The target is a carrier domain-containing protein from Rhodospirillales.

Target sequence: MSVPPAPRDLIATALECDPDSLSDESGLGSHPQWDSMGHMAVMLALEAHYGVAISDATIRAYASFPSIRELYASLAPPGPVADGG

Starting minibinder: SRAERRRELEEAAERYPSLLVLAEEFFIDLLRDINRSIEIYRARAEAGDGEAARTLRELLRRRARLYRQYRKYVREVTERLARVRRELAEVNQ

Folding the sequences together gives this model.
Amino acid sequence: MSVPPAPRDLIATALECDPDSLSDESGLGSHPQWDSMGHMAVMLALEAHYGVAISDATIRAYASFPSIRELYASLAPPGPVADGG
Amino acid sequence: SRAERRRELEEAAERYPSLLVLAEEFFIDLLRDINRSIEIYRARAEAGDGEAARTLRELLRRRARLYRQYRKYVREVTERLARVRRELAEVNQ
Repeated sequence: MSVPPAPRDLIATALECDPDSLSDESGLGSHPQWDSMGHMAVMLALEAHYGVAISDATIRAYASFPSIRELYASLAPPGPVADGG
Repeated sequence: SRAERRRELEEAAERYPSLLVLAEEFFIDLLRDINRSIEIYRARAEAGDGEAARTLRELLRRRARLYRQYRKYVREVTERLARVRRELAEVNQ
């Protein structure tokens, strides 16, 4: 498992947008690339990289740049080698 | 444990198909909206409105992006589902 990407890079890759276009106001419906399909791509990235199961609750909870930064801050520090051991 | 792993796999095997259904609904809605805009701006561009012609080109690029995003999403979720099903078959042996 690689080091998880920071929120700005994770979101920009999922949305295929300029990372610098993301601001504290960015989220579903308030950024041109963050439409409903873009948000589903963000959720796949959160599942893959941050271990978040995709559900109705998490889709709503993580619909903004600040909320995803809070999620990232709550994750355990990068673990030792062979984290699944 | 094996039992915990099986449960996780069974939950994923149920979840991923529902995510495909949801994504298709979002795709259809977004596509409908963008096609309506394309029709409007195409007519204005054909009438000689240069700003409309630029907007039309942007809309066509956005539609191509929407198709690519949808196909990428479907491919990724389908691949995850296939892996889950293979692993579940192995755990059940």

None of these binders was made or tested; all structures and binding outcomes are computed predictions.

## Mutant 1

The first mutations were R15→V/F27→W/R65→Q. In the starting binder, R15 formed a salt bridge with the target's E47, F27 grazed M37, and R65 lay against E16 and hydrogen-bonded to the L15 and E16 backbone. The combination was likely a major setback. No reliable complex emerged, perhaps because both arginines' polar contacts were given up together.

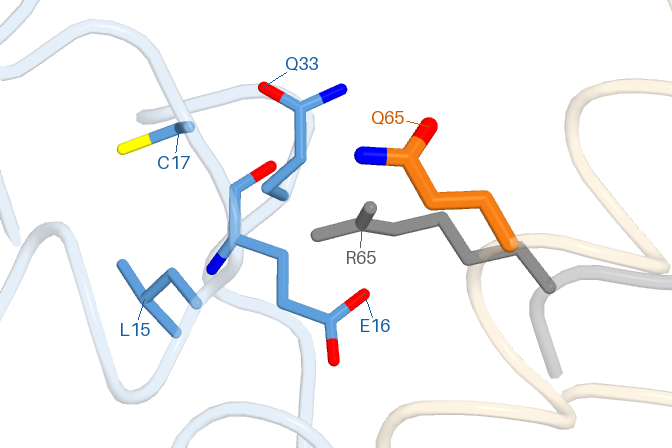
R65→Q overlaid on the starting pose near target L15, E16 and Q33, with the old side chain gray, the new one orange and target residues blue. In every panel, a dashed line is a polar contact in that particular model; the text follows the consensus of the predictions, so the two can differ.

## Mutant 2

Y73→F altered a helix 2 residue resting on the target's M37, M40 and L44. It was classified as enhancing predicted affinity and became the incumbent. F73 kept those partners, and binder R15 gained contact with target I54. Removing the hydroxyl probably spared the cost of burying a polar group on this hydrophobic patch.

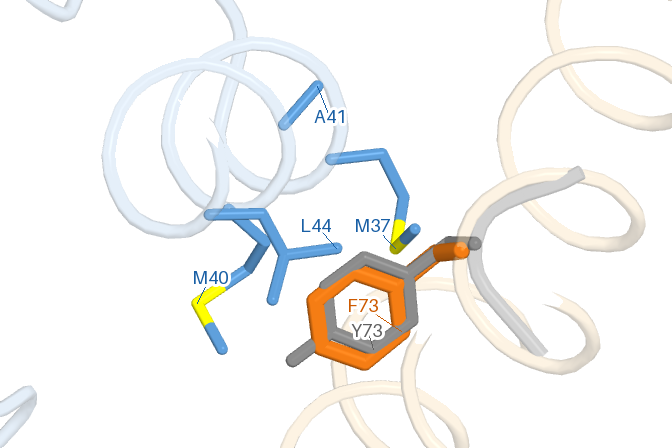
Y73→F beside target M37, M40, A41 and L44.

## Mutant 3

R65→W replaced a helix 2 arginine hydrogen-bonded to the target's L15 backbone. Predicted binding declined, and the incumbent stood. W65 kept that bond and added packing against L15, Q33 and G38, so the contacts do not explain the decline. Losing a positive charge near the target's acidic E16 may have mattered.

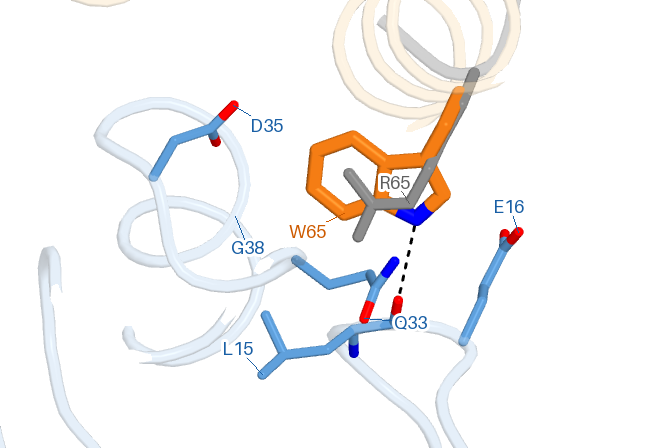
R65→W beside target L15, E16, Q33, D35 and G38.

## Mutant 4

L22→W/R65→L changed the helix 1 leucine on target M40 and the arginine bonded to target L15. This form was predicted to grip far less tightly and was dropped. W22 met I59 instead of M40, L65 touched E16 without the backbone bond, and binder R15 lost its hydrogen bond and packing with I54. The bulky indole may have displaced helix 1, though its effect was not isolated.

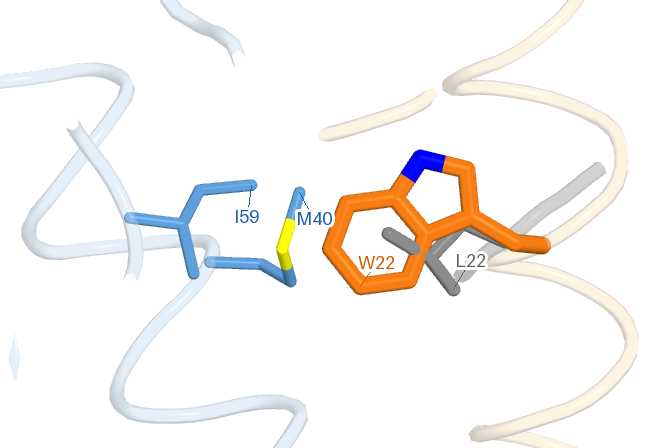
L22→W with target M40 and I59.

## Mutant 5

Q69→M/F73→G/V77→A fell along helix 2. Q69 had brushed the target's A14, L15, M37 and G38, F73 had covered M37, M40 and L44, and V77 had touched L44. The set was likely a severe setback. No dependable pose was found, plausibly because glycine and alanine left the hydrophobic patch uncovered, while glycine also tends to loosen helices.

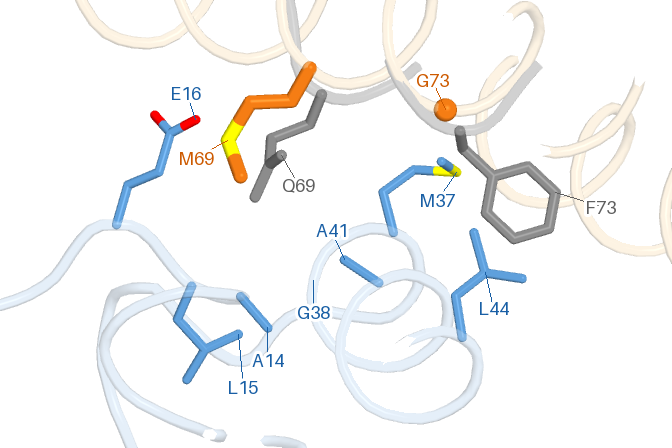
Q69→M and F73→G overlaid on the incumbent's pose, near target L15, M37, A41 and L44.

## Mutant 6

D49→S changed a binder loop residue with no lasting target contact. The predicted classification was roughly affinity-neutral, and the incumbent was retained. Serine also stayed clear of the target, which probably explains the indifference.

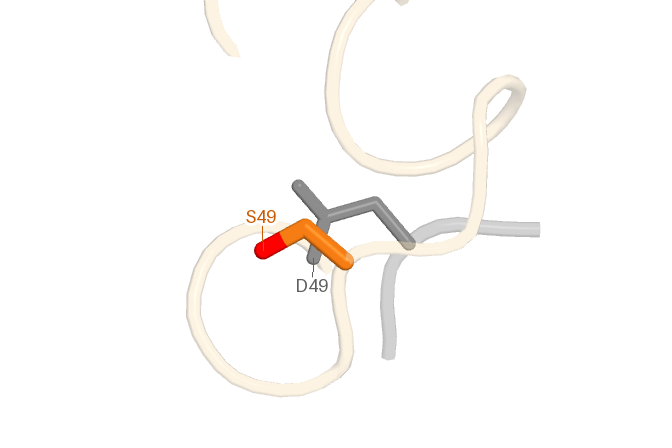
D49→S, with no target residue close enough to show.

## Mutant 7

In helix 1, A23→L/F26→V altered an alanine touching target M37 and a phenylalanine spanning S36, M37 and M40. The modelled outcome was a steep decline in binding. L23 contacted M40, while V26 kept only S36 and M37; binder Q69 gained M37 and F73 gained A41. These additions did not rescue it, perhaps because leucine crowded a close approach or valine suited the helix poorly.

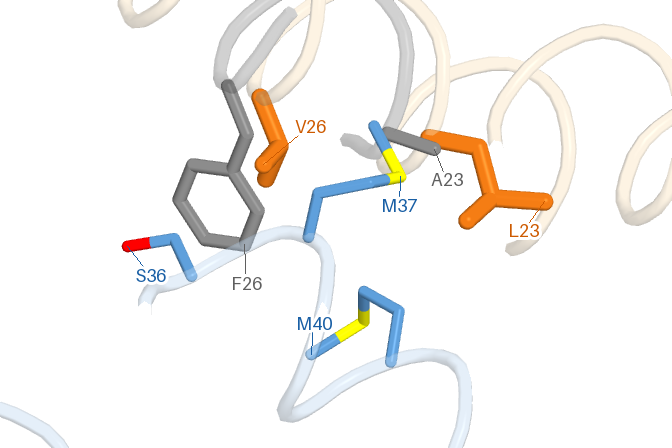
F26→V and A23→L beside target S36, M37 and M40.

## Mutant 8

F73→D replaced the ring lying across the target's M37, M40 and L44. The aspartate form was expected to hold the target far more weakly. It gave no credible pose. As a lone mutation, it showed how sensitive this position was: a short, charged side chain presumably could neither fill the space nor tolerate burial among nonpolar residues.

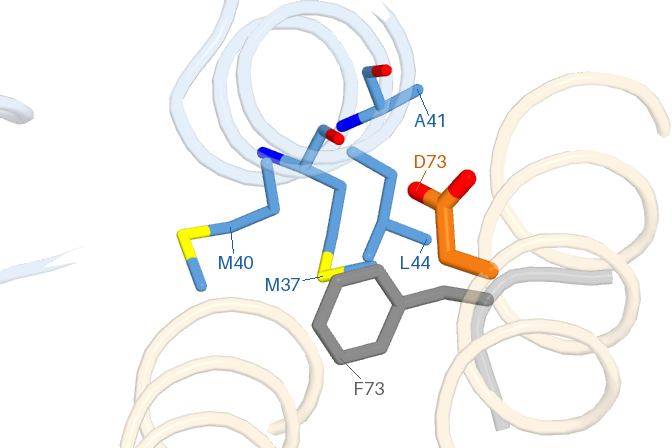
F73→D overlaid on the incumbent's pose, beside target M37, M40, A41 and L44.

## Mutant 9

F26→N/I34→T/Y70→F came next. F26 had lain on target S36, M37 and M40, I34 had no steady partner, and Y70 had touched M37. The trio was likely an improvement and became the incumbent.

N26 contacted only S36, T34 remained off the interface, and F70 stayed on M37. Binder Q69 gained M37, R15 shifted its packing from I54 to S55, and R65 traded its L15 backbone bond for contact with E16. A compact polar residue may have suited S36, and a hydroxyl-free ring M37, but no mutation could be credited alone.

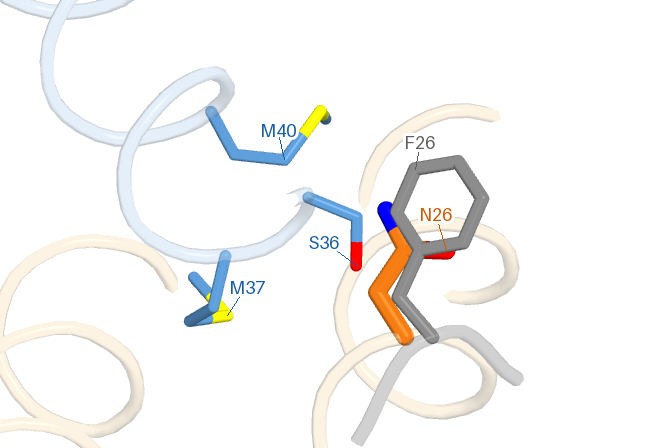
F26→N beside target S36, M37 and M40.

## Mutant 10

R15→F/L19→V/N26→S changed three helix 1 residues. R15 had hydrogen-bonded to the target's I54 backbone and touched S55, L19 had rested on I54, and N26 on S36. The mutant was classed as strongly reducing predicted affinity. No trustworthy complex formed in the model. Phenylalanine's side chain cannot replace arginine's hydrogen bond, which was one possible cause.

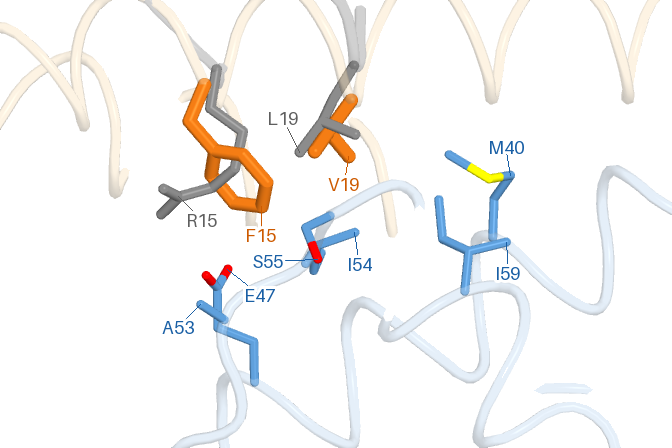
R15→F and L19→V overlaid on the incumbent's pose, near target E47, I54, S55 and I59.

## Mutant 11

Also in helix 1, Y16→R/L19→A/L30→N replaced a tyrosine that packed against and hydrogen-bonded to target E47, a leucine on I54, and a leucine on D35 and M37. Computed binding fell sharply. The binder had no convincing placement. Arginine could in principle have paired with E47, but losing the ring and the nonpolar cover over M37 may have outweighed that.

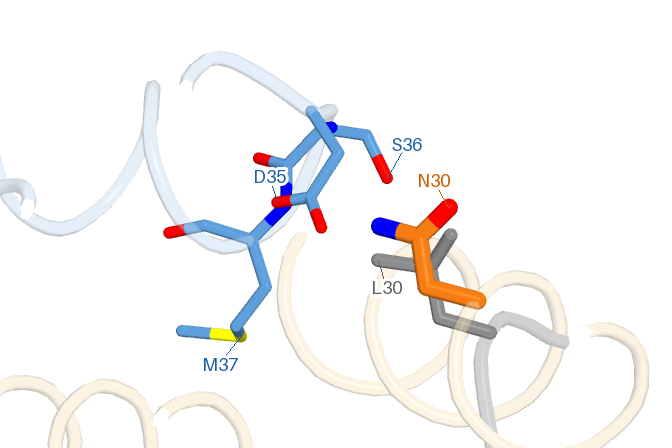
L30→N overlaid on the incumbent's pose, beside target D35, S36 and M37.

## Mutant 12

N26→F/F70→Y/F73→Y restored three starting residues. N26 had touched target S36, F70 had touched M37, and F73 had covered M37, M40 and L44. This form was predicted to grip much more loosely, so the incumbent stayed.

The tyrosines kept the same partners and F26 reached S36 and M40, but binder Q69 lost M37 and A41. The returning hydroxyls probably suited the nonpolar surface poorly. Because this mutant was the starting design plus I34→T, threonine alone seemed unlikely to explain the earlier gains.

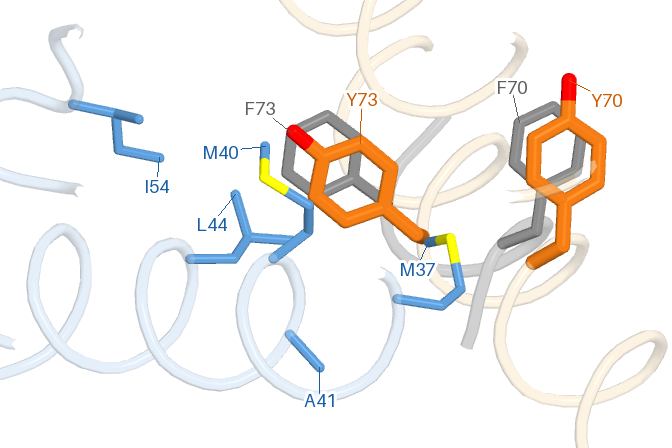
F73→Y and F70→Y near target M37, M40, A41, L44 and I54.

## Mutant 13

L30→Y/L66→V/R80→Y involved both helices. L30 had contacted the target's D35 and M37, L66 had contacted M37, and R80 had made a salt bridge with E47 and a hydrogen bond to the L44 backbone. It was likely a large step backward. No pose could be trusted; reshaping the packing around M37 and removing the charge facing E47 could each have contributed.

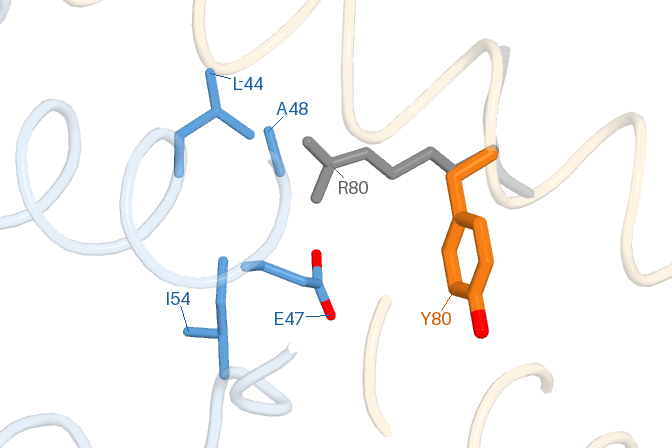
R80→Y overlaid on the incumbent's pose, near target L44, E47, A48 and I54.

## Mutant 14

L30→N/E76→M changed the helix 1 leucine on target D35 and M37 and the helix 2 glutamate on L44. The prediction classified it as heavily affinity-reducing. Its pose was unresolved. Every mutant that replaced L30 had fared this way, suggesting that leucine suited M37, although the position was never changed alone.

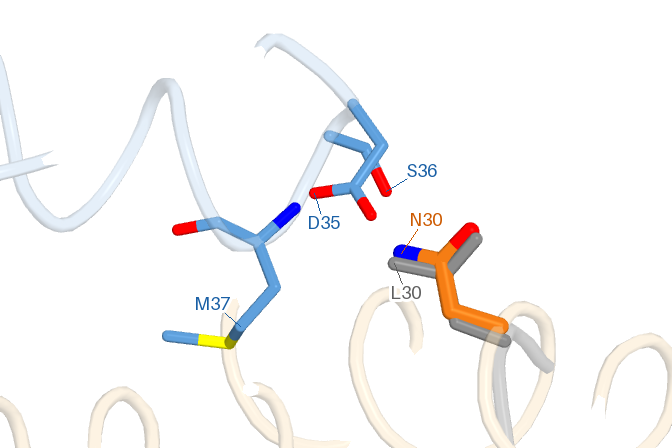
L30→N overlaid on the incumbent's pose, with target D35, S36 and M37.

## Mutant 15

N35→Q lengthened a helix 1 side chain that had no steady target contact. The result was a decline in predicted binding, leaving the incumbent in place. Q35 made no lasting contact either. Binder R15 gained a salt bridge with E47 but left S55, and Q69 lost M37 and A41. The effect was apparently indirect, with no clear cause.

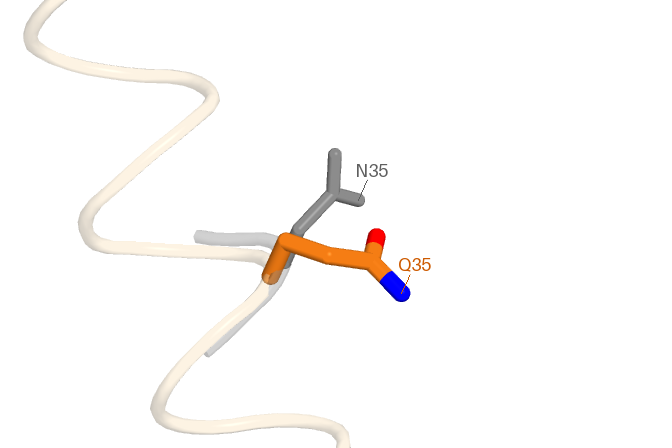
N35→Q, with no target residue near enough to draw.

## Mutant 16

L19→A/A64→G shortened the helix 1 leucine on target I54 and a helix 2 alanine with no regular partner. This form was predicted to grip more tightly and became the incumbent.

A19 only skimmed M40 and I54, and G64 stayed off the target. Binder A23 gained M40 and F73 reached I54, while R15 left S55. Trimming the leucine may have let its neighbours settle closer, though the glycine's share was unknown. L19→A had also appeared in mutant 11, which cautioned against blaming every member of a losing set.

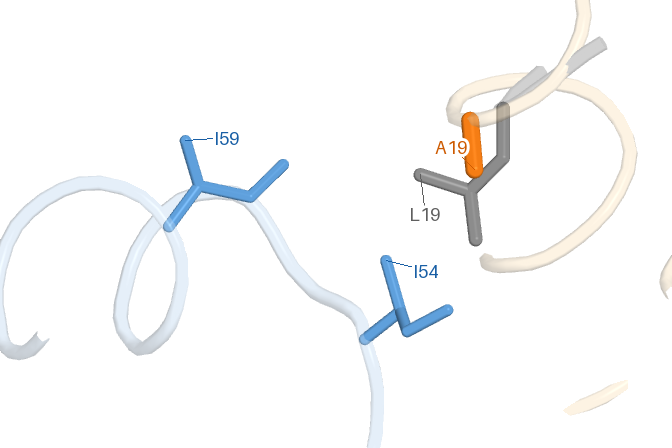
L19→A near target I54 and I59.

## Mutant 17

L22→R/L66→R put arginines where binder leucines had met the target's M40 and M37, respectively. The pair was likely a serious setback and was not kept. R22 touched M40 and I59 and formed a salt bridge with D56, while R66 stayed on M37 and paired with D35. Binder A23 lost M40. The new ion pairs probably could not repay the cost of placing charges against the methionines.

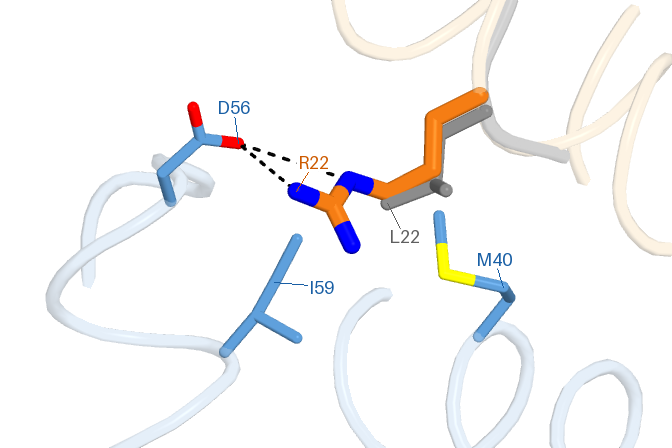
L22→R with target M40, D56 and I59.

## Mutant 18

N26→L/R71→D replaced the helix 1 asparagine on target S36 and a helix 2 arginine with no persistent contact. It was classified as greatly lowering predicted affinity, and the incumbent held. L26 touched S36 and M40, binder A23 lost M40, and D71 found no partner. Leucine may have crowded out A23, or the charge reversal may have been unfavorable toward an acidic target.

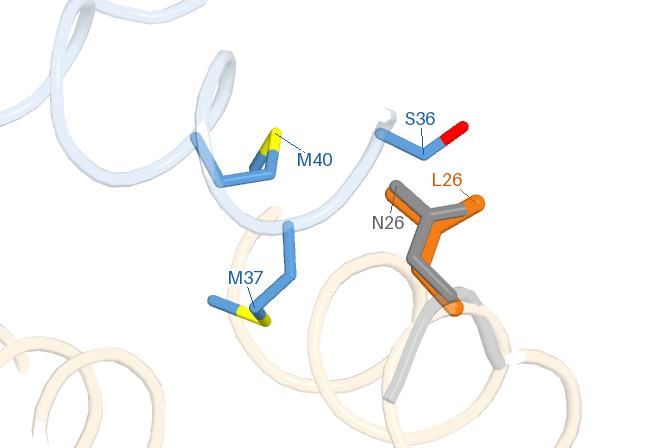
N26→L beside target S36, M37 and M40.

## The design and its target

The best design was mutant 16, carrying L19→A/F26→N/I34→T/A64→G/Y70→F/Y73→F. It had a confidently modelled interface and was predicted to bind far better than the starting binder.

Final sequence: SRAERRRELEEAAERYPSALVLAEENFIDLLRDTNRSIEIYRARAEAGDGEAARTLRELLRRRGRLYRQFRKFVREVTERLARVRRELAEVNQ

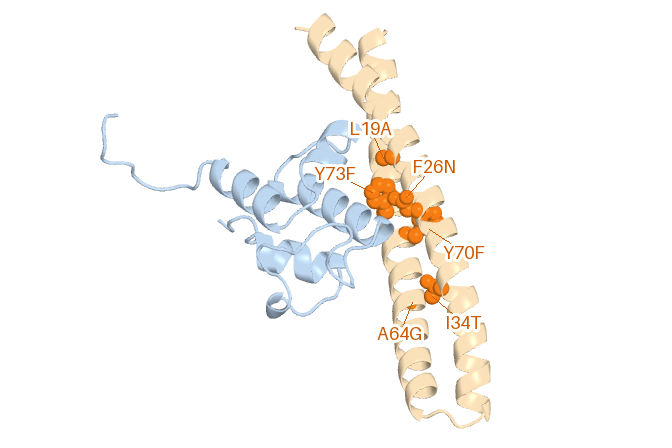
The final complex, with the target pale blue, the binder pale orange and side chains that differ from the start as orange spheres.

The predictions favored nonpolar cover for the target's M37, M40 and L44. The best evidence was at binder position 73, where phenylalanine beat tyrosine and, by far, aspartate. L30, L66 and F70 surrounded M37, while L22 and A23 met M40. Small residues at 19 and 23 and asparagine at 26, facing S36, were also favored, though only on evidence from combined mutations.

Around that core, the models favored polar and basic side chains. Binder R62 paired with target D35, R68 with E16, and R80 with E47. R65 lay against E16, Y16 hydrogen-bonded to E47, and R15 and Q69 bonded to the backbone of I54 and A14, respectively.

The predictions argued against charge on the hydrophobic patch, even when it brought salt bridges, and against extra bulk at 22 or 23, replacing L30, or removing the flanking arginines. Added contacts alone did not signal better predicted binding; the favored pattern was close nonpolar packing on the methionines, with positive charge kept to the acidic rim.